The starting design is a nanobody set against the helices and a neighbouring strand of ParE, a plasmid stabilization system protein from Mucilaginibacter.

Target: MIYEVIFRLKAEKDLEDIQDYYNKTLPILTDKFFLEFFGTMKFVEREPQLFQIRYQSIRIAPLYQFPYGIHYKEAKNKIIVYRVLHTKRYFK

Starting nanobody: QVQLVESGGGLVQPGGRLRLSCAASGFTSSIREVQWYRQSPGTERELVAAILWSGSSTDYGDSVKGRFTISRDNAKTTVYLEMNSLKPEDTATYYCSAWVRVKRYWGRGTQVTVSS

Predicted starting complex, target first:
Amino acid sequence: MIYEVIFRLKAEKDLEDIQDYYNKTLPILTDKFFLEFFGTMKFVEREPQLFQIRYQSIRIAPLYQFPYGIHYKEAKNKIIVYRVLHTKRYFK
Amino acid sequence: QVQLVESGGGLVQPGGRLRLSCAASGFTSSIREVQWYRQSPGTERELVAAILWSGSSTDYGDSVKGRFTISRDNAKTTVYLEMNSLKPEDTATYYCSAWVRVKRYWGRGTQVTVSS
């Protein structure tokens, strides 16, 4: 089924920062980013174990057109998104 | 808060057409994407169509591509699903869903029945 998804405050802030960055650079990229972001979230919310655990209990669902990954954990019937980080920041 | 209310479902013959509406109310300025999902008894909910709130991009499930069109009314916070060439396999409860910032909202659904 479809899992309930909860974003931590840091993940929400990550998305706001990404939106601001692309809006200043080239606004069409913001739309393309969120298109891929929500497309990836559709896999995460239906099959949370599809993506590999990368550290501790955190899985990373990568975006392919944008250098970002969705850092999340499955907890019972919920998915908790901790961060949405640039690939160079995964371990920071 | 956002509320999503679907309408426009009903009984239709194969080959027919229907137009579903999803009216969004509340803090709609924070909507990022709206989707249509469907579910028939004994199956999992499946994506039918999605539209970015800007209107700049759409996506469709393989089984409806070319027959269904998702669109948005710029003057109102309503998203439509135009369904053409309906088949018995399209019989399902159709749900509107929206991402509002980082929170997901669901409507209660509207029934579409395509009788053979």

Numbering is sequential along each chain, not by an antibody scheme. All structures and outcomes here are model predictions, and experiments might show something different.

The binder's CDR1 and CDR3 cover a hydrophobic patch formed by the target's Val5, Phe7, Phe34 and Phe38, with salt bridges around it. CDR2 meets the target's Asp31 and Leu35, while the framework wraps its Ile2. Each round alters the incumbent, the best design so far, and is judged against it.

What happens with tyrosine in place of Trp99, the CDR3 residue lying on the target's Val5, Phe7 and Phe38? The variant is a poorer predicted binder and has no reliable pose. Tyrosine is aromatic too, but its smaller, more polar ring probably covers this patch less well.

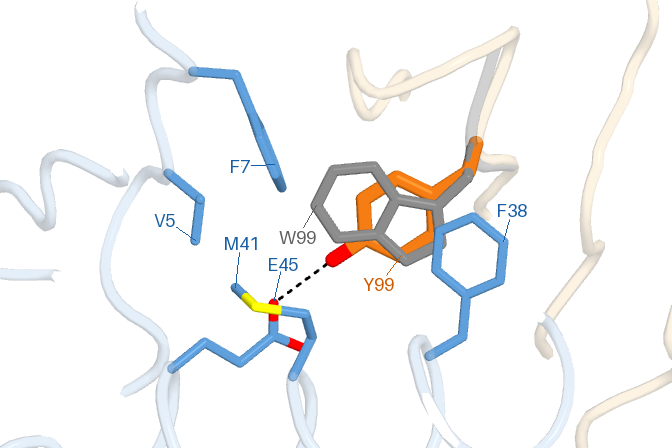
Tyrosine in place of Trp99 near the target's Val5, Phe7 and Phe38, with the old side chain gray, the new one orange and target residues blue. Only one of the repeated predictions is pictured each time, with dashes for its possible hydrogen bonds; the discussion ignores those that don't recur across predictions.

How about glutamine in place of Leu47, threonine in place of Leu52 and glycine in place of Ser54? Framework Leu47 rests on the target's Lys42; in CDR2, Leu52 contacts Asp31 and Leu35, and Ser54 hydrogen-bonds to Asp31. Predicted binding is improved, and this becomes the incumbent. Gln47 and Thr52 keep the same partners, while Gly54 only grazes Asp31. The binder's Arg32 gains a hydrogen bond to Gln19, and its Glu33 loses a salt bridge to Lys42. More polar side chains may suit these charged neighbours, but this round cannot apportion the credit.

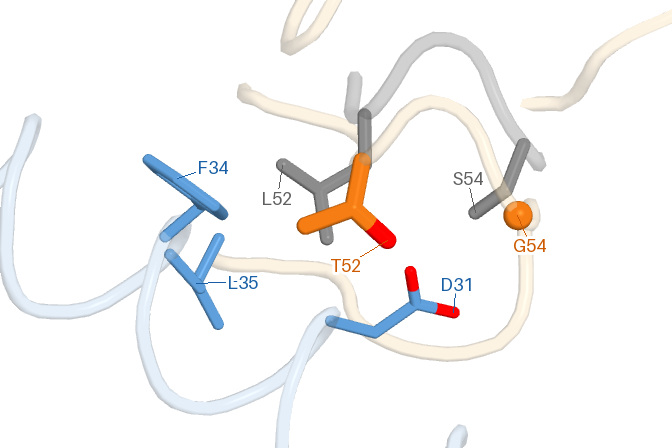
Threonine in place of Leu52 and glycine in place of Ser54, beside the target's Asp31, Phe34 and Leu35.

Now that Thr52 sits against the target's Asp31 and Leu35, what does histidine in its place do? Predicted binding is greatly reduced, with no dependable pose. A rigid, polar ring may fit badly where leucine and threonine are both accommodated.

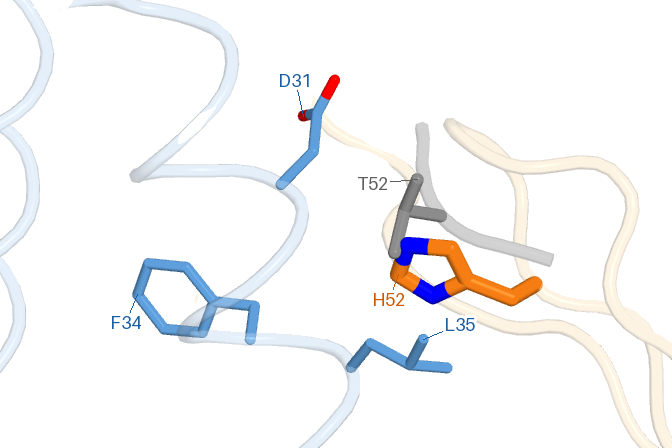
Histidine in place of Thr52, with the target's Asp31, Phe34 and Leu35.

What follows from alanine in place of Gln47, valine in place of Ala50 and histidine in place of Val102? Gln47 lies on the target's Lys42, Ala50 in CDR2 brushes Leu35, and Val102 in CDR3 contacts Phe7 and Glu12. The result is a far poorer predicted binder, docked differently. His102 now meets Phe34 and Leu35, while Val50 and, faintly, Ala47 reach the target's Leu9. The original fit is apparently disrupted, though no single substitution can be blamed.

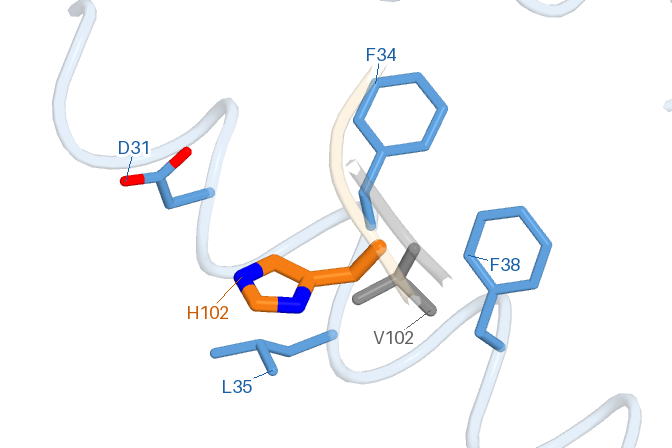
Histidine in place of Val102 near the target's Asp31, Phe34, Leu35 and Phe38, with the old binder laid onto the new pose.

Where do we land with tyrosine in place of Gly54, glutamate in place of Trp99 and tyrosine in place of Arg101? Gly54 skims the target's Asp31, Trp99 covers Phe7 and Phe38, and Arg101 in CDR3 now forms salt bridges with Glu12 and Glu16. Predicted binding is sharply reduced, and no convincing pose emerges. Putting a charge on the hydrophobic patch and removing the glutamates' positive partner are both plausible causes.

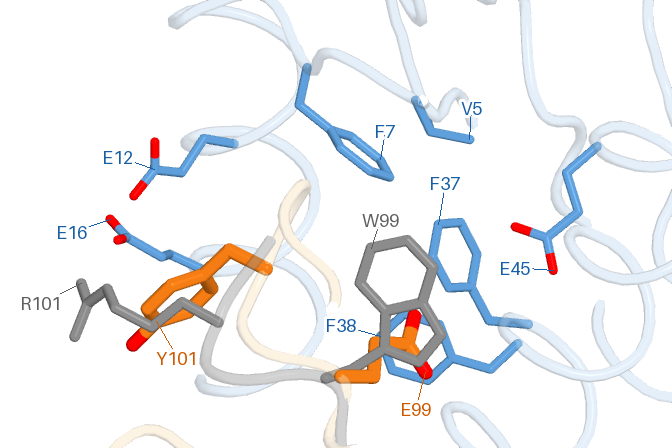
Glutamate in place of Trp99 and tyrosine in place of Arg101, laid onto the earlier pose near the target's Phe7, Glu12, Glu16 and Phe38.

What about lysine in place of Thr52, next to the target's Asp31 and Leu35? This is a much poorer predicted binder, whose placement is uncertain. Lysine could in principle pair with the aspartate, but a long, charged side chain probably cannot be housed against the leucine.

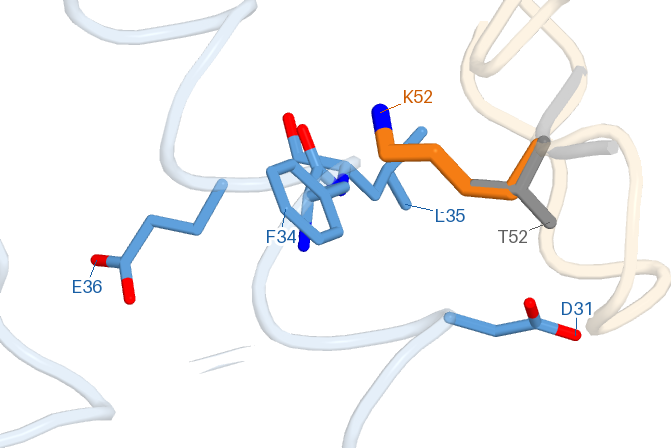
Lysine in place of Thr52, laid onto the earlier pose beside the target's Asp31, Phe34, Leu35 and Glu36.

How does the design respond to isoleucine in place of Ala50, tyrosine in place of Gly55 and glycine in place of Arg101? Ala50 and Gly55 in CDR2 lightly touch the target's Leu35 and Asp31 respectively, and Arg101 pairs with Glu12 and Glu16. Predicted binding is heavily reduced, leaving no trustworthy pose. Crowding in CDR2, the loss of the arginine's charge, or both could be responsible.

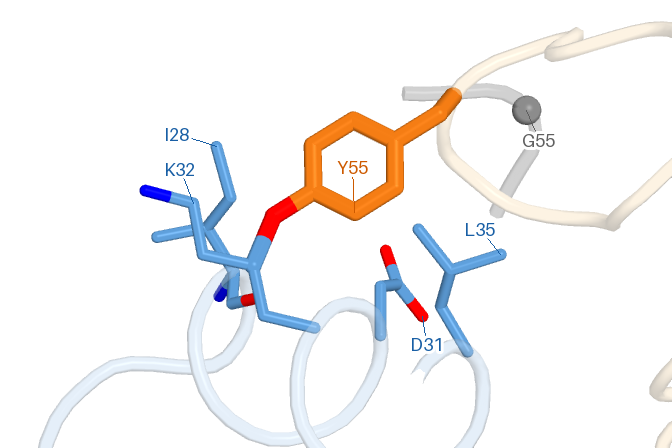
Tyrosine in place of Gly55, with the target's Ile28, Asp31, Lys32 and Leu35.

Gly54 makes only glancing contact with the target's Asp31, so what comes of aspartate in its place? The variant is a far poorer predicted binder and finds no settled pose. Neutral serine and glycine both fit here, so repulsion between the two aspartates is a likely reason.

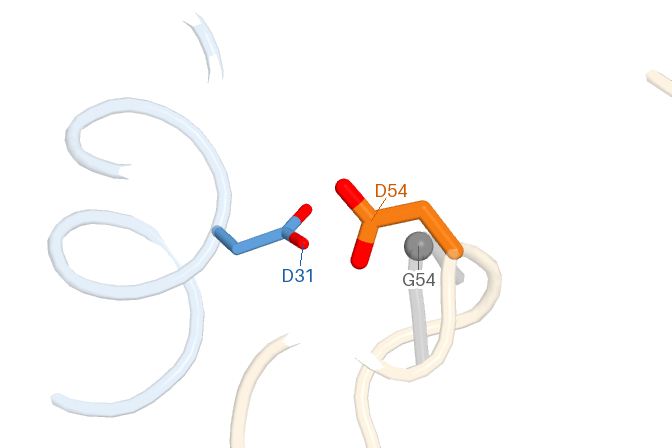
Aspartate in place of Gly54, laid onto the earlier pose next to the target's Asp31.

And glycine in place of Thr52, removing the side chain that meets the target's Asp31 and Leu35? Predicted binding is essentially unchanged, so the incumbent stays. Gly52 hardly reaches either residue, but the binder's Gly54 and Gly55 gain backbone hydrogen bonds with Asp31, and Glu33 reaches Leu35. These may offset losses elsewhere, including Trp99 against Phe7 and Arg104's salt bridge to Glu45.

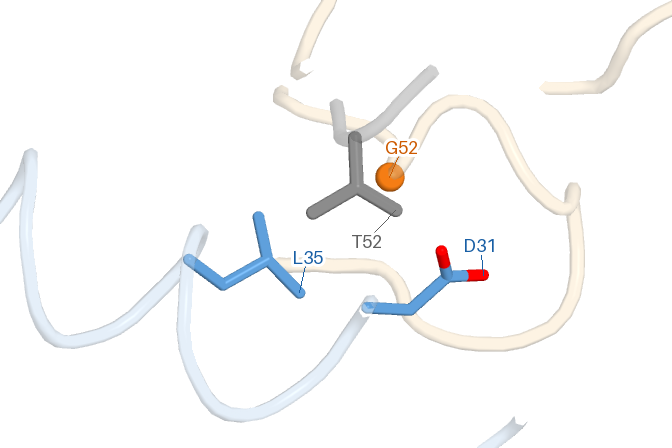
Glycine in place of Thr52, beside the target's Asp31 and Leu35.

What if we restore leucine in place of Gln47, which rests on the target's Lys42? Predicted binding is reduced. Leucine touches the same lysine, while the binder's Arg45 gains a backbone hydrogen bond to Arg46 and Arg101 loses its bridge to Glu12. The local contacts explain little, but the reversal suggests that glutamine contributed to the earlier gain.

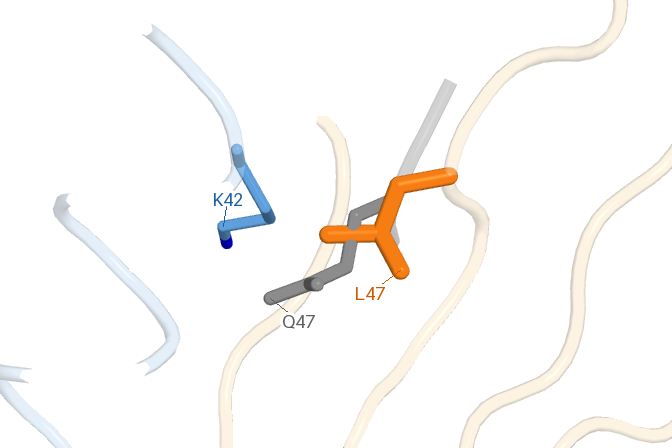
Leucine in place of Gln47, against the target's Lys42.

Within CDR3, what is the effect of glycine in place of Trp99, lysine in place of Arg101 and isoleucine in place of Val102? The old residues cover the target's Phe7 and Phe38, bridge to Glu12 and Glu16, and contact Phe7 and Glu12, respectively. We get a much poorer predicted binder with no credible pose. Losing the tryptophan is the natural suspect, given the tyrosine result, but the two conservative substitutions are not tested separately.

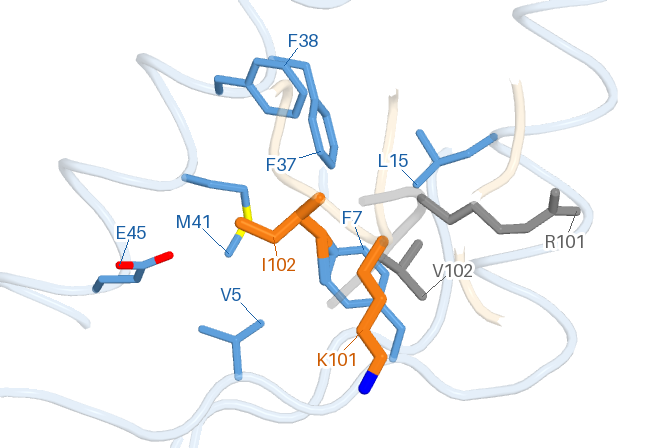
Lysine in place of Arg101 and isoleucine in place of Val102, with target residues including Phe7, Leu15 and Phe38.

How does methionine fare in place of Val102, beside the target's Phe7 and Glu12? It makes a poorer predicted binder. Methionine keeps those partners and reaches Leu15 and Phe38, and the binder's Glu44 gains a salt bridge to Arg46. Yet Arg101 loses its bridge to Glu12, so the longer side chain may disturb its neighbour.

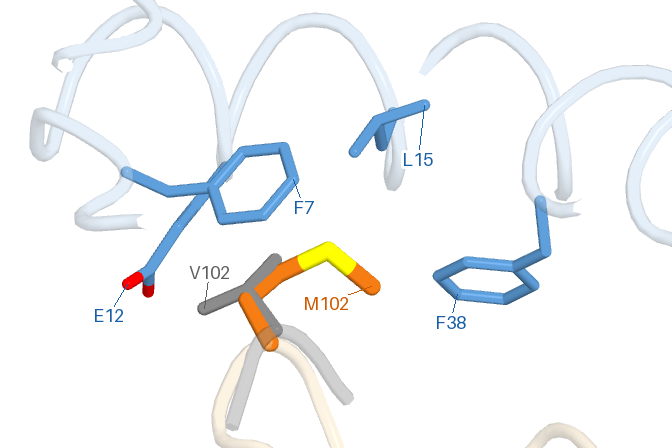
Methionine in place of Val102, among the target's Phe7, Glu12, Leu15 and Phe38.

Turning to CDR1, what does tyrosine do in place of Glu33, which lies against the target's Phe38? The variant is a better predicted binder and takes over as the incumbent. Tyr33 contacts Leu35 as well as Phe38, while the binder's Glu44 and Arg45 pick up a salt bridge and a backbone hydrogen bond with Arg46. An aromatic ring probably suits this nonpolar surface better than a carboxylate that had already lost its lysine partner.

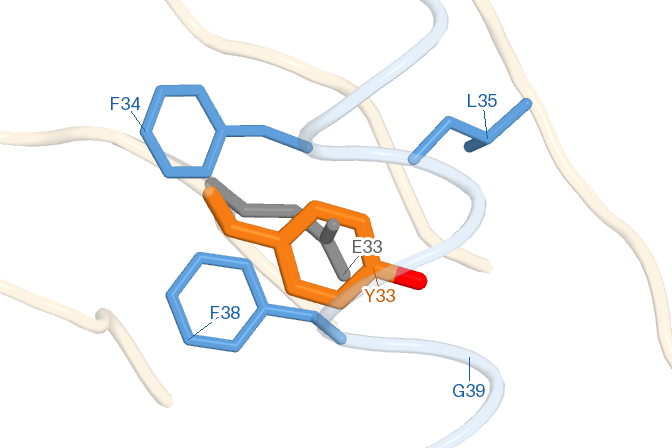
Tyrosine in place of Glu33, near the target's Phe34, Leu35, Phe38 and Gly39.

Next door, what of tryptophan in place of Arg32, which hydrogen-bonds to the target's Gln19 and leans on Phe34 and Phe38? Predicted binding is improved, and the substitution is carried forward. Trp32 gives up the hydrogen bond but lies against Leu15, Gln19 and both phenylalanines. The binder's Thr52 also reaches Phe34, and Arg101 settles against Glu16. The broad indole ring likely covers this largely hydrophobic site more completely.

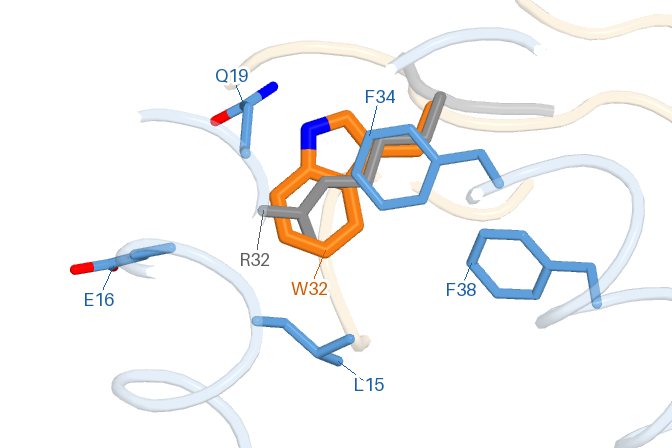
Tryptophan in place of Arg32, among the target's Leu15, Glu16, Gln19, Phe34 and Phe38.

What do we get from histidine in place of Gly55, asparagine in place of Arg101 and tyrosine in place of Val102? Gly55 grazes the target's Asp31, Arg101 bridges to Glu12 and Glu16, and Val102 touches Phe7 and Glu12. Predicted binding is greatly reduced. His55 does engage Pro27, Ile28 and Asp31, and Tyr102 adds Leu15 and hydrogen bonds to Glu16 and the Glu12 backbone. But Asn101 holds no lasting contact, and the binder's Trp32 and Ser57 lose Leu15 and Leu35. The additions apparently cannot repay such losses.

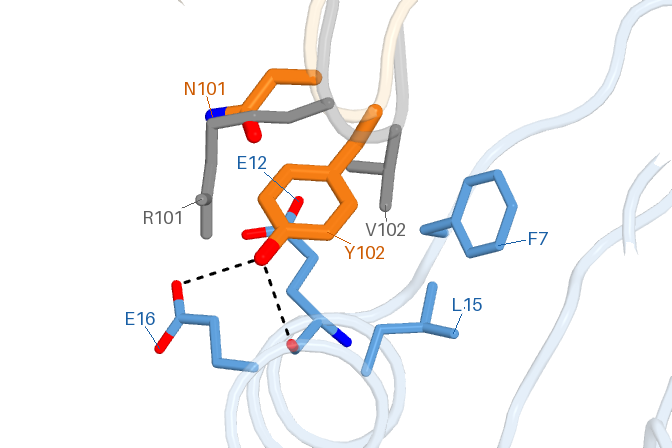
Asparagine in place of Arg101 and tyrosine in place of Val102, with the target's Phe7, Glu12, Leu15 and Glu16.

What happens on returning to arginine in place of Trp32, leucine in place of Gln47 and serine in place of Gly54? Trp32 spans the target's Leu15, Gln19, Phe34 and Phe38, Gln47 meets Lys42, and Gly54 brushes Asp31. This is a far poorer predicted binder. Arg32 and Ser54 regain hydrogen bonds to Gln19 and Asp31, and Leu47 keeps Lys42. However, position 32 loses Leu15, Thr52 loses Phe34, and the binder's Tyr37 loses its hydrogen bond to Glu45. This agrees with the single substitutions at 32 and 47, and leaves serine's share unknown.

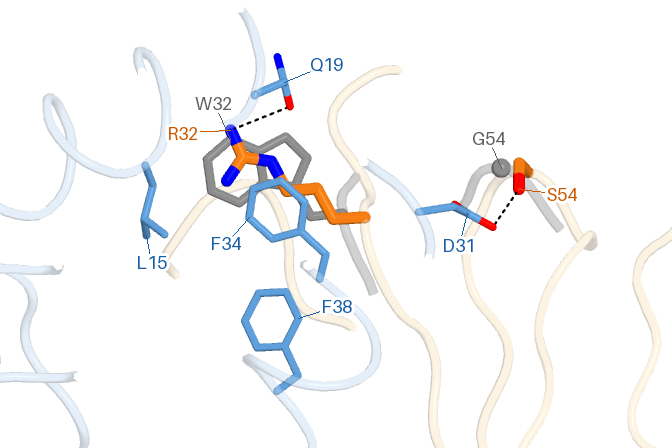
Arginine in place of Trp32 and serine in place of Gly54, with the target's Leu15, Gln19, Asp31, Phe34 and Phe38.

What does aspartate do in place of Arg101, the partner of the target's Glu12 and Glu16? Predicted binding is sharply reduced, although Trp32 gains contact with Glu16. Asp101 sits close to both glutamates, so attraction has probably turned into repulsion.

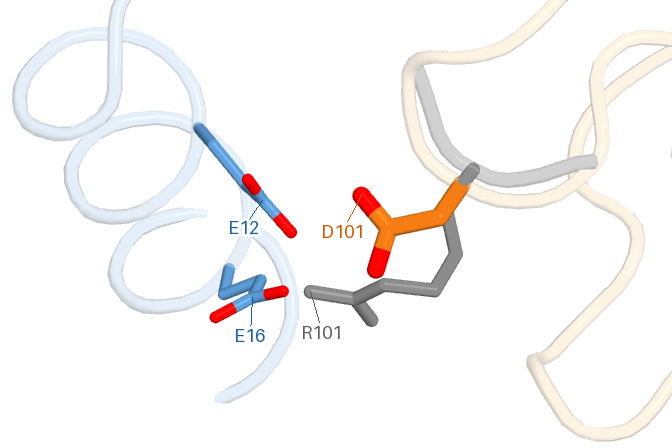
Aspartate in place of Arg101, facing the target's Glu12 and Glu16.

The best design overall carries Trp32, Tyr33, Gln47, Thr52 and Gly54. It is a far better predicted binder than the start, with a confidently modelled interface.

Final nanobody: QVQLVESGGGLVQPGGRLRLSCAASGFTSSIWYVQWYRQSPGTEREQVAAITWGGSSTDYGDSVKGRFTISRDNAKTTVYLEMNSLKPEDTATYYCSAWVRVKRYWGRGTQVTVSS

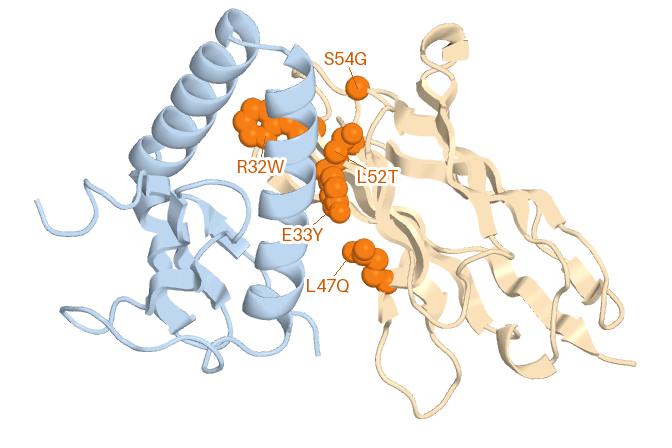
The final complex, with the target pale blue, the binder pale orange and side chains that differ from the start as orange spheres.

What, then, does this target want? The predictions favor large aromatics on its hydrophobic face: tryptophan at binder position 99 over Val5, Phe7 and Phe38, tryptophan at 32 against Leu15, Phe34 and Phe38, and tyrosine at 33 over Leu35 and Phe38. They favor arginine at 101 facing Glu12 and Glu16, a compact valine at 102, glutamine at 47 beside Lys42, and small, neutral residues at 52 and 54 near Asp31. The binder's Tyr37, Arg45 and Trp106 around Ile2, Ser56 and Ser57 at Asp31, Asp59 at Lys42 and Arg104 at Glu45 complete the modelled interface, though none was varied. The predictions argue against acidic residues at 54 or 101, histidine or lysine at 52, shrinking Trp99, and adding contacts at the expense of Arg101's salt bridges.